Biochemist: How does a small helical protein grip a surface where greasy side chains lie among charged ones? Our target is the C-type lectin domain of human pulmonary surfactant-associated protein D.

Its sequence is: VGEKIFKTAGFVKPFTEAQLLCTQAGGQLASPRSAAENAALQQLVVAKNEAAFLSMTDSKTEGKFTYPTGESLVYSNWAPGEPNDDGGSEDCVEIFTNGKWNDRACGEKRLVVCEF

The starting 67-residue minibinder is: QHKSINFDGAKNAKDISILLDIYFEMLYKFEEKMKEGDDEEAEEELEELLRFQKRLQEVIRRFRASQ

Computed backbone of the complex, before any changes:
């Protein structure tokens, strides 16, 4: 019953460190592809009361967020008015306790949540 | 429950979650030892972490292939 596993490391890290932690464990950063997956991820974010990074960035094409593979998003849950390229350095995505997404500077520290 | 880890028997999401809990705790402990500056203890923790990591990656790969 091959559903996706979300698992938090329990601490915060900048994006590149968070990404490395997940890939070293054999997975990747959380990539919710449906409202159901987003809600499941939200539960972890709420439990830890920490916004978490998602895997998606716009580093390849400014303003266009993609999965690590380069695939275009099949689901999104952006907060109203997002993504907003505020300052040009917000290439990463975070998920809040309310389940909404925001673009965020990749150097900020956010909860590490991996998927497997 | 024994302290030995049964990587070969881990096949489902529940088993994987248990292994991940153990792994992230080991990682946390390693990082704490690095902050303390005790190089000998940190190196021991790293060796254990890397052995676990390699086995964990194999289990995850097997799990994902079975999906």
């Amino acid at each position: 019953v091959g559903e996706k596993i979300f698992k938090t490391a329990g601490f915060v890290k900048p994006f590149t460190e968070a990404q490395l932690l997940c890939t070293q464990a054999g997975g990747q950063l959380a990539s919710p592809r449906s409202a159901a997956e987003n809600a499941a991820l939200q539960q972890l974010v709420v439990a830890k009361n920490e916004a978490a990074f998602l895997s998606m960035t716009d580093s390849k094409t400014e303003g266009k967020f993609t999965y690590p593979t380069g695939e275009s998003l099949v689901y999104s849950n952006w907060a109203p008015g997002e993504p907003n390229d505020d300052g040009g350095s917000e290439d990463c995505v975070e998920i809040f306790t309310n389940g909404k997404w925001n673009d965020r500077a990749c150097g900020e520290k956010r909860l590490v949540v991996c998927e497997f | 429950q024994h302290k030995s880890i049964n990587f070969d028997g881990a096949k489902n999401a529940k088993d994987i979650s248990i292994l991940l809990d153990i792994y992230f705790e080991m990682l946390y402990k390693f990082e704490e030892k690095m902050k303390e500056g005790d190089d000998e203890e940190a190196e021991e923790e790293l060796e254990e972490l890397l052995r676990f990591q390699k086995r964990l990656q194999e289990v995850i790969r097997r799990f994902r292939a079975s999906q």

Structural biologist: It has to cover nonpolar surface while leaving charges with partners or water. The structures and binding effects here are all computed, and would need experiments to confirm them. Each variant is compared with the parent, the best binder so far.

Biochemist: Binder Glu31, in helix 1, forms a salt bridge with target Lys13. How would you characterise the effect of Glu31Gln?

Structural biologist: Slightly improved predicted binding, so this becomes the parent. Gln31 gives up the bridge and rests against target Phe11; covering that ring may offset the lost charge pair.

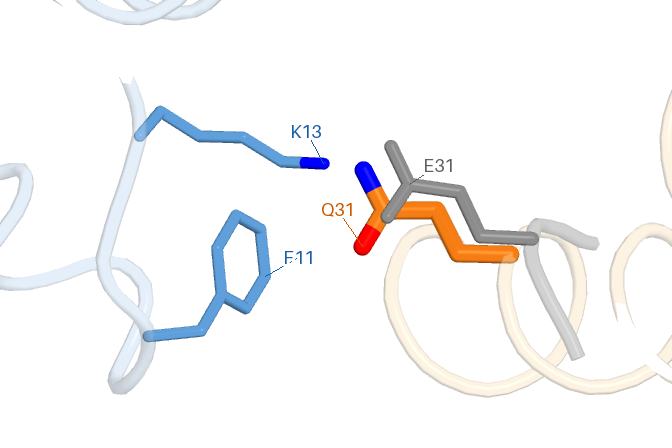
Glu31Gln, with the old side chain gray, the new one orange, and target Phe11 and Lys13 blue. Here and below, any dashes link polar atoms that lie close in one sampled model; only those that persist from model to model count as bonds in the text.

Biochemist: Leu20, in binder helix 1, lies against target Lys7 and Phe116. Does Leu20Ile reduce affinity?

Structural biologist: No, predicted affinity stays about level, and the parent stands. Isoleucine keeps both partners, as might be expected of an equally sized hydrophobe. Contacts gained elsewhere bring no clear benefit.

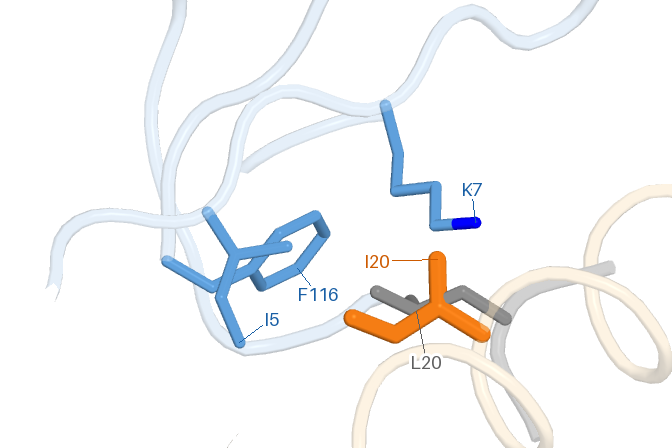
Leu20Ile beside target Ile5, Lys7 and Phe116.

Biochemist: The binder's terminal Gln67 touches target Gly2 and hydrogen-bonds to the backbone of target Glu3. If we make Gln67Ser, do we lose affinity?

Structural biologist: Yes, predicted affinity falls. Serine still hydrogen-bonds to Glu3 but loses Gly2, perhaps because it is too short to engage both.

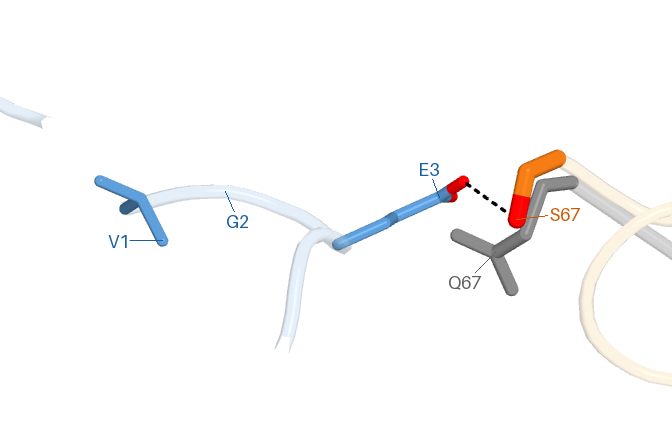
Gln67Ser with target Val1, Gly2 and Glu3.

Biochemist: Tyr23, in binder helix 1, covers target Ala25. Should I expect Tyr23His to boost binding?

Structural biologist: No, expect a steep decline. Histidine keeps Ala25 and hydrogen-bonds to the backbone of target Gln24, but binder Ala13 and Ile16 lose target Ile5, and binder Phe24 loses target Lys7. The smaller, more polar ring may shift how the helix sits.

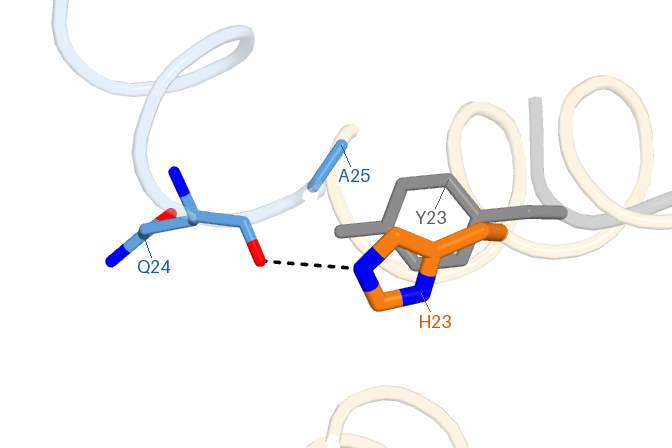
Tyr23His near target Gln24 and Ala25.

Biochemist: Back at binder Gln67, with its contacts to target Gly2 and Glu3, does Gln67Leu improve or worsen binding?

Structural biologist: It is predicted to worsen it, so glutamine stays. Leucine touches Gly2, but its side chain cannot hydrogen-bond. Together with serine, that suggests this position needs both reach and a polar tip.

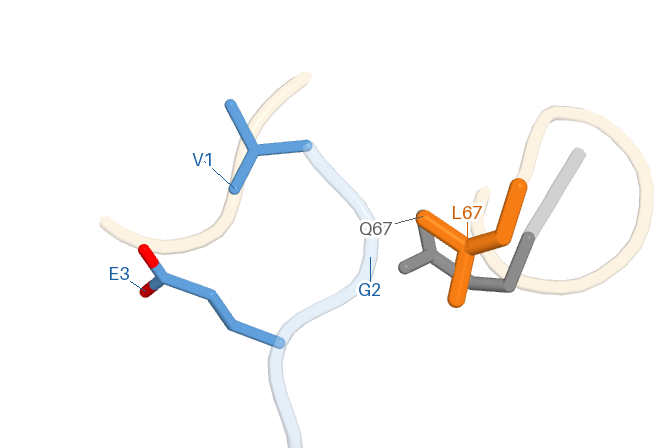
Gln67Leu with target Val1, Gly2 and Glu3.

Biochemist: Ala13, in binder helix 1, meets target Ile5. Would Ala13Ile compromise the hold?

Structural biologist: Yes, the modelled hold weakens. Isoleucine adds target Glu3, but contacts rearrange elsewhere, with binder Leu56 and Ile60 losing target Ala25 and Gly26, respectively. The extra bulk may tilt the binder.

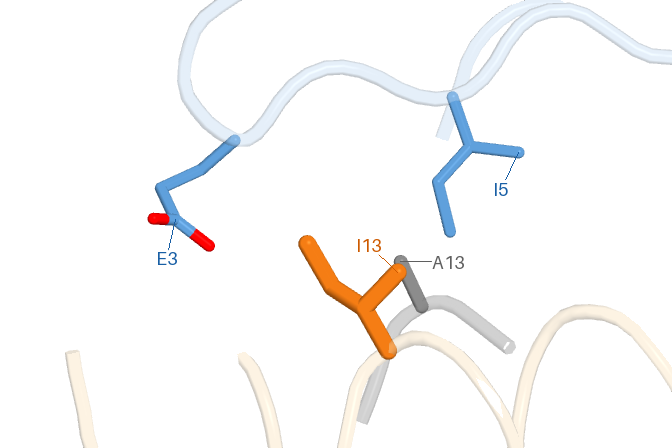
Ala13Ile beside target Glu3 and Ile5.

Biochemist: Phe63, in binder helix 2, also touches target Ile5. What is the binding outcome of Phe63Trp?

Structural biologist: Improved binding in the prediction, making this the parent. Tryptophan keeps Ile5 and reaches target Glu3 and Phe116. Its broader ring probably covers more of the nonpolar surface on these strands.

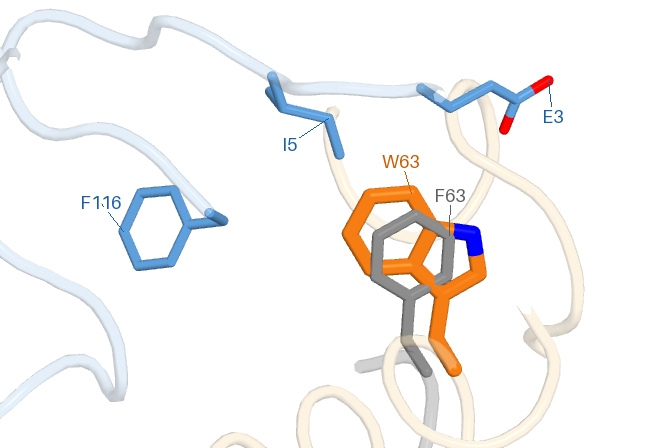
Phe63Trp with target Glu3, Ile5 and Phe116.

Biochemist: Binder Leu20 still contacts target Lys7 and Phe116. With Trp63 in the binder, does Leu20Ile reduce affinity?

Structural biologist: Yes, computed affinity slips slightly, so the parent stays. Both partners remain, while binder Phe24 gains target Leu21 and binder Leu56 loses target Ala25. Branching nearer the backbone may subtly alter the fit.

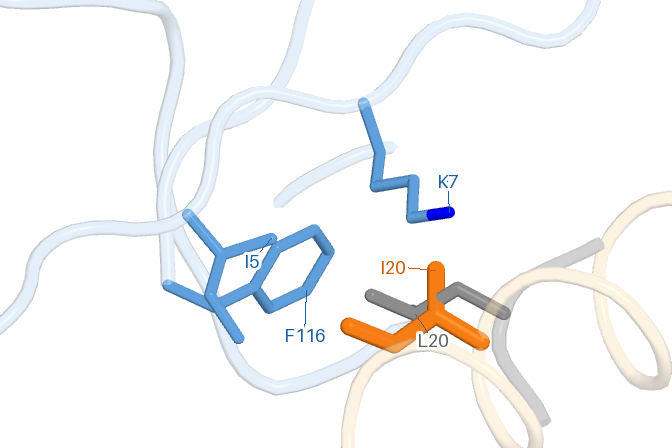
Leu20Ile among target Ile5, Lys7 and Phe116.

Biochemist: Take Gln1Asn, Leu20Ile, Glu25Arg and Gln31Arg together. Binder Gln1, at the terminus, and Glu25, in helix 1, have no stable target partners; Leu20 meets target Lys7 and Phe116, and Gln31 meets target Phe11. Do we lose affinity?

Structural biologist: No, we gain a little predicted affinity, and all four carry forward. Ile20 adds target Ile5, and binder Ala13 gains target Glu3. Arg31 keeps Phe11, although it sits near the likewise positive target Lys13. Added packing may outweigh that repulsion, but no single mutation can take the credit.

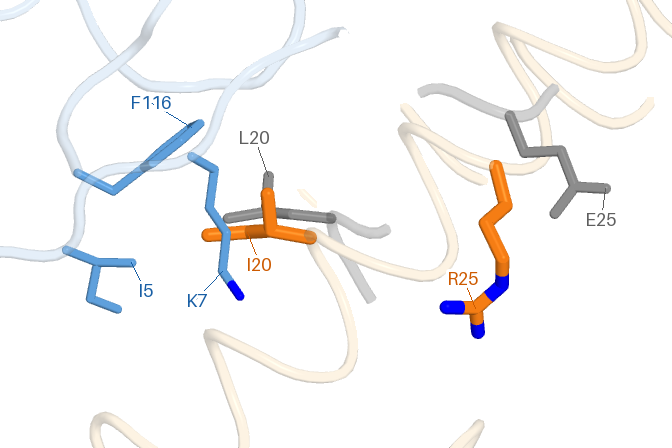
Leu20Ile and Glu25Arg, with target Ile5, Lys7 and Phe116.

Biochemist: Now combine Ser4His, Tyr28Gly, Arg31Glu and Lys35Arg. Binder Arg31 leans on target Phe11, whereas Ser4, in a binder loop, and Tyr28 and Lys35, in helix 1, lack lasting target contacts. Should I expect a boost?

Structural biologist: No, expect little change, and we keep the parent. Glu31 touches Phe11 and forms a salt bridge with target Lys13, while Gly28 only grazes Phe11. The mutations could be masking one another's effects.

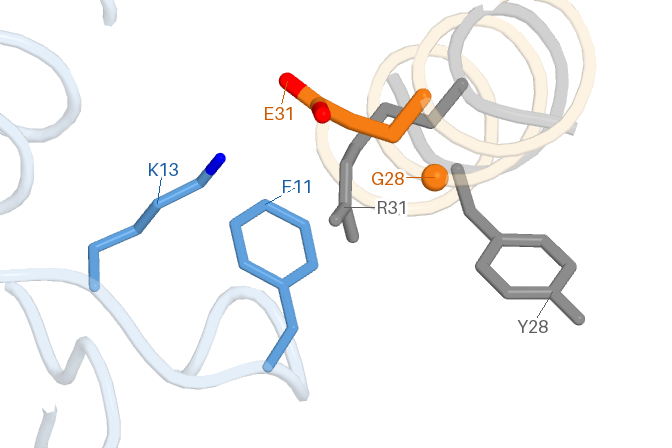
Arg31Glu and Tyr28Gly, with target Phe11 and Lys13.

Biochemist: Does Arg31Glu alone, replacing the arginine beside target Phe11 and Lys13, improve or worsen binding?

Structural biologist: Neither; it looks neutral in the prediction. Glutamate pairs with Lys13 but leaves Phe11, which binder Tyr28 now touches, and binder Ser17 loses its hydrogen bond to target Lys7. The gains and losses may cancel.

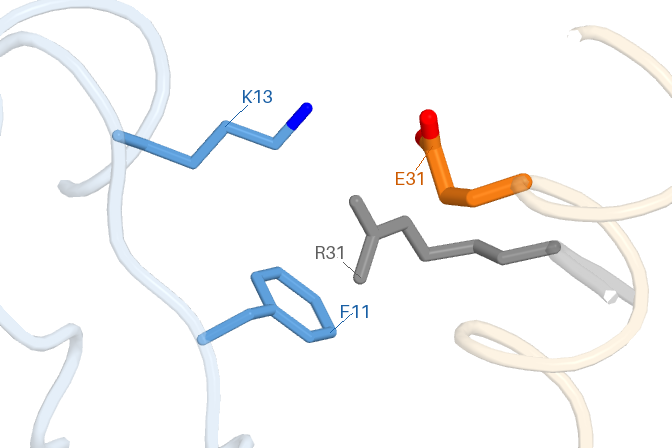
Arg31Glu beside target Phe11 and Lys13.

Biochemist: Arg64, in binder helix 2, hydrogen-bonds to the backbone of target Glu3 and lies against target Phe116. Would Arg64Val compromise the hold?

Structural biologist: Yes, severely, according to the prediction. Valine keeps no persistent target contact. It probably lacks the length to reach Phe116, and its side chain has no hydrogen-bond donor.

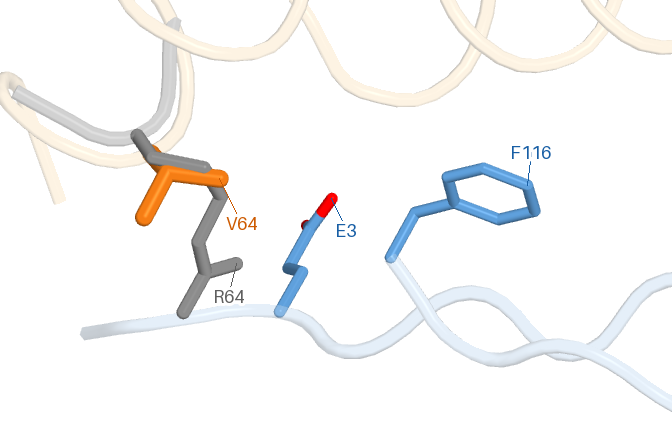
Arg64Val with target Glu3 and Phe116.

Biochemist: Leu27, in binder helix 1, nestles against target Phe11 and Leu21. How would you characterise Leu27Phe?

Structural biologist: Impaired binding, as modelled. Phenylalanine keeps both partners, and binder Ala13 loses target Glu3. Neutral variants lose that contact too, so the contacts don't explain the decline.

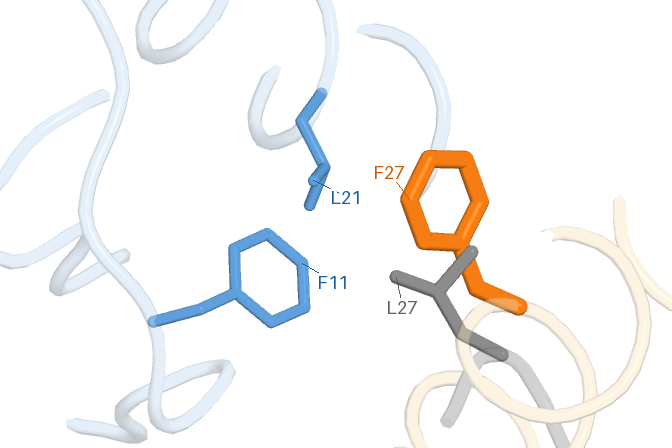
Leu27Phe near target Phe11 and Leu21.

Biochemist: Glu45, in binder helix 2, has no regular partner on the target. Does Glu45Ala reduce affinity?

Structural biologist: No, it leaves predicted affinity about as is. Alanine has no partner either, which may explain the tolerance, although binder Leu27 and Arg31 lose target Phe11.

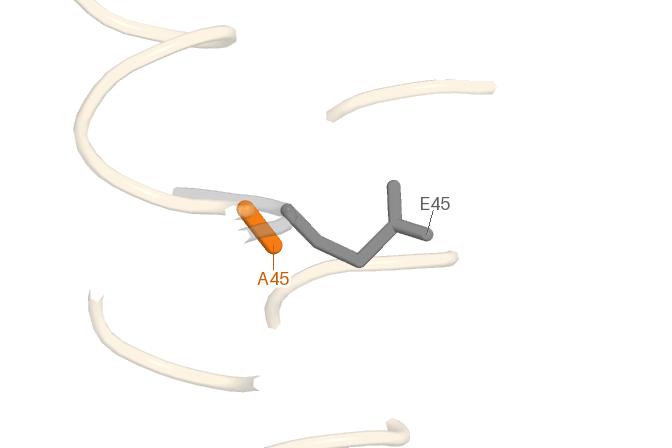
Glu45Ala, with no target residue close enough to draw.

Biochemist: Ile60, in binder helix 2, touches target Gly26 and Phe116. If we make Ile60Val, do we lose affinity?

Structural biologist: No, computed affinity is kept, and so is the parent. The shorter valine loses Gly26, and binder Arg64 comes off Phe116, but valine's own contact with that ring may suffice.

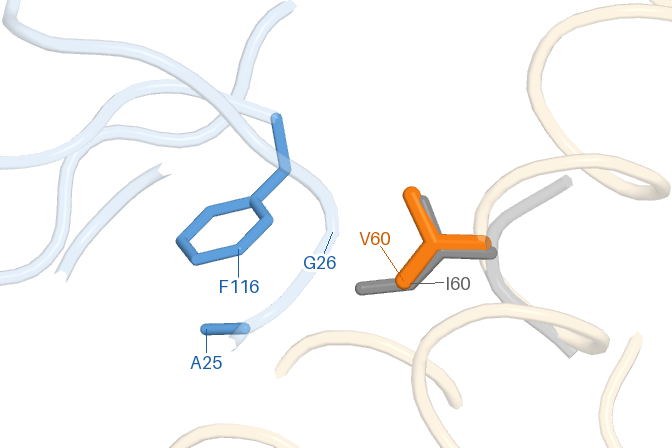
Ile60Val with target Ala25, Gly26 and Phe116.

Biochemist: Tyr28, in binder helix 1, makes no consistent target contact. Should I expect Tyr28Gly alone to boost binding?

Structural biologist: Yes, a slight boost is predicted, and this becomes the parent. Glycine doesn't engage the target either, and binder Gln57 loses its packing against target Gln24. The contacts don't account for the gain, and glycine usually destabilises helices.

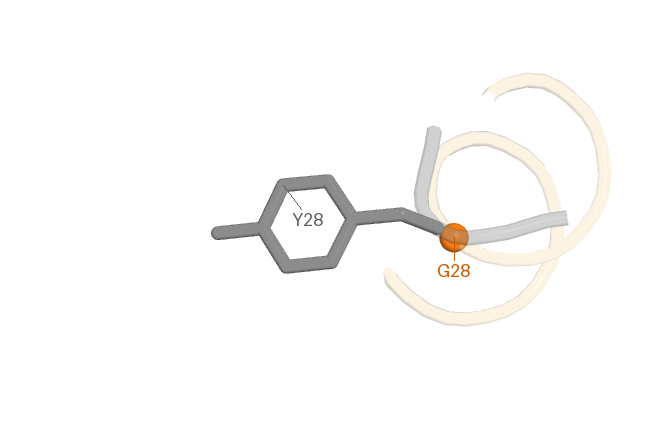
Tyr28Gly, with no target residue within drawing range.

Biochemist: Glu43, in binder helix 2, also lacks a stable target contact. Does Glu43Arg improve or worsen binding?

Structural biologist: Neither; the prediction is neutral. The contacts are unchanged, so the reversed charge probably lies too far away to matter.

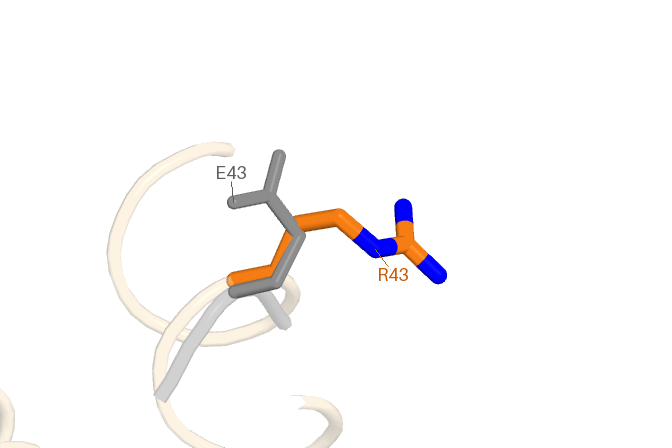
Glu43Arg, with no target residue near enough to show.

Biochemist: Binder Glu40, in the same helix, is likewise off the interface. Would Glu40Leu compromise the hold?

Structural biologist: Unlikely; the modelled hold stays about the same, and the parent remains. A few contacts shift elsewhere, but leucine apparently finds no target surface to cover.

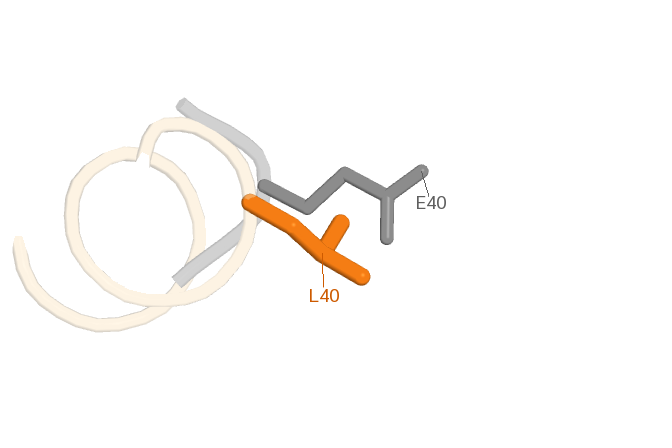
Glu40Leu, with no target residue close enough to include.

Biochemist: Binder Ile20 sits among target Ile5, Lys7 and Phe116. What is the outcome of Ile20Phe?

Structural biologist: Greatly impaired predicted binding. The binder can't be placed reliably, so its new contacts are uncertain. A plausible inference is that a space suited to leucine or isoleucine cannot take a rigid aromatic ring.

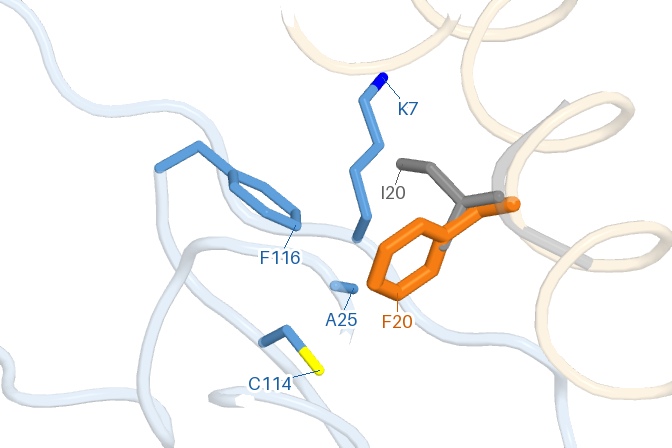
Ile20Phe, with the old binder laid onto the new pose beside target Lys7, Ala25, Cys114 and Phe116.

Biochemist: Which design comes out best overall?

Structural biologist: The one carrying Gln1Asn, Leu20Ile, Glu25Arg, Tyr28Gly, Glu31Arg and Phe63Trp relative to the start. It is predicted to bind far better than the starting design, with a confidently modelled interface.

Its sequence is: NHKSINFDGAKNAKDISILIDIYFRMLGKFREKMKEGDDEEAEEELEELLRFQKRLQEVIRRWRASQ

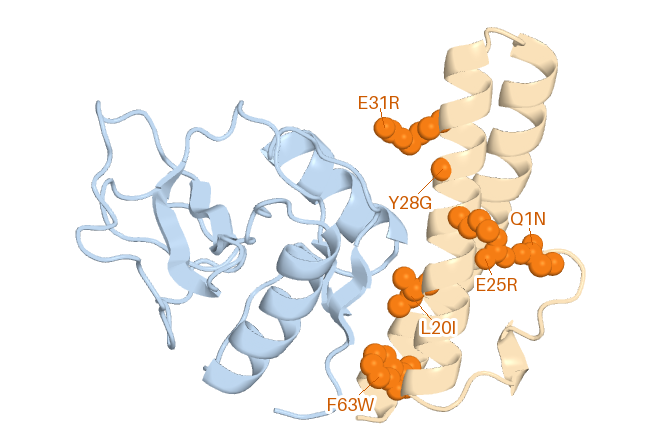
The whole final complex, with the target pale blue, the binder pale orange, and side chains that differ from the start as orange spheres.

Biochemist: So what does this target want from a binder?

Structural biologist: The predictions favor closely fitted nonpolar cover over target Ile5 and Phe116. On the binder, that means a small Ala13, Ile16, leucine or isoleucine at 20, isoleucine or valine at 60, and a broad Trp63. Binder Tyr23, Phe24 and Leu27 extend that cover across target Ala25, Lys7 to Ala9, and Phe11.

Around it, they favor long hydrogen-bonding side chains at binder 64 and 67. Binder Ser17 and Asp21 pair with target Lys7, and binder Gln57 with the backbone of target Gln24, though no variant tests them. Binder position 31 accepts either charge or none, and single mutations at 40, 43 and 45 matter little.

The predictions argue against extra bulk at binder 13, phenylalanine at 20 or 27, histidine at 23, and short or purely greasy side chains at 64 and 67.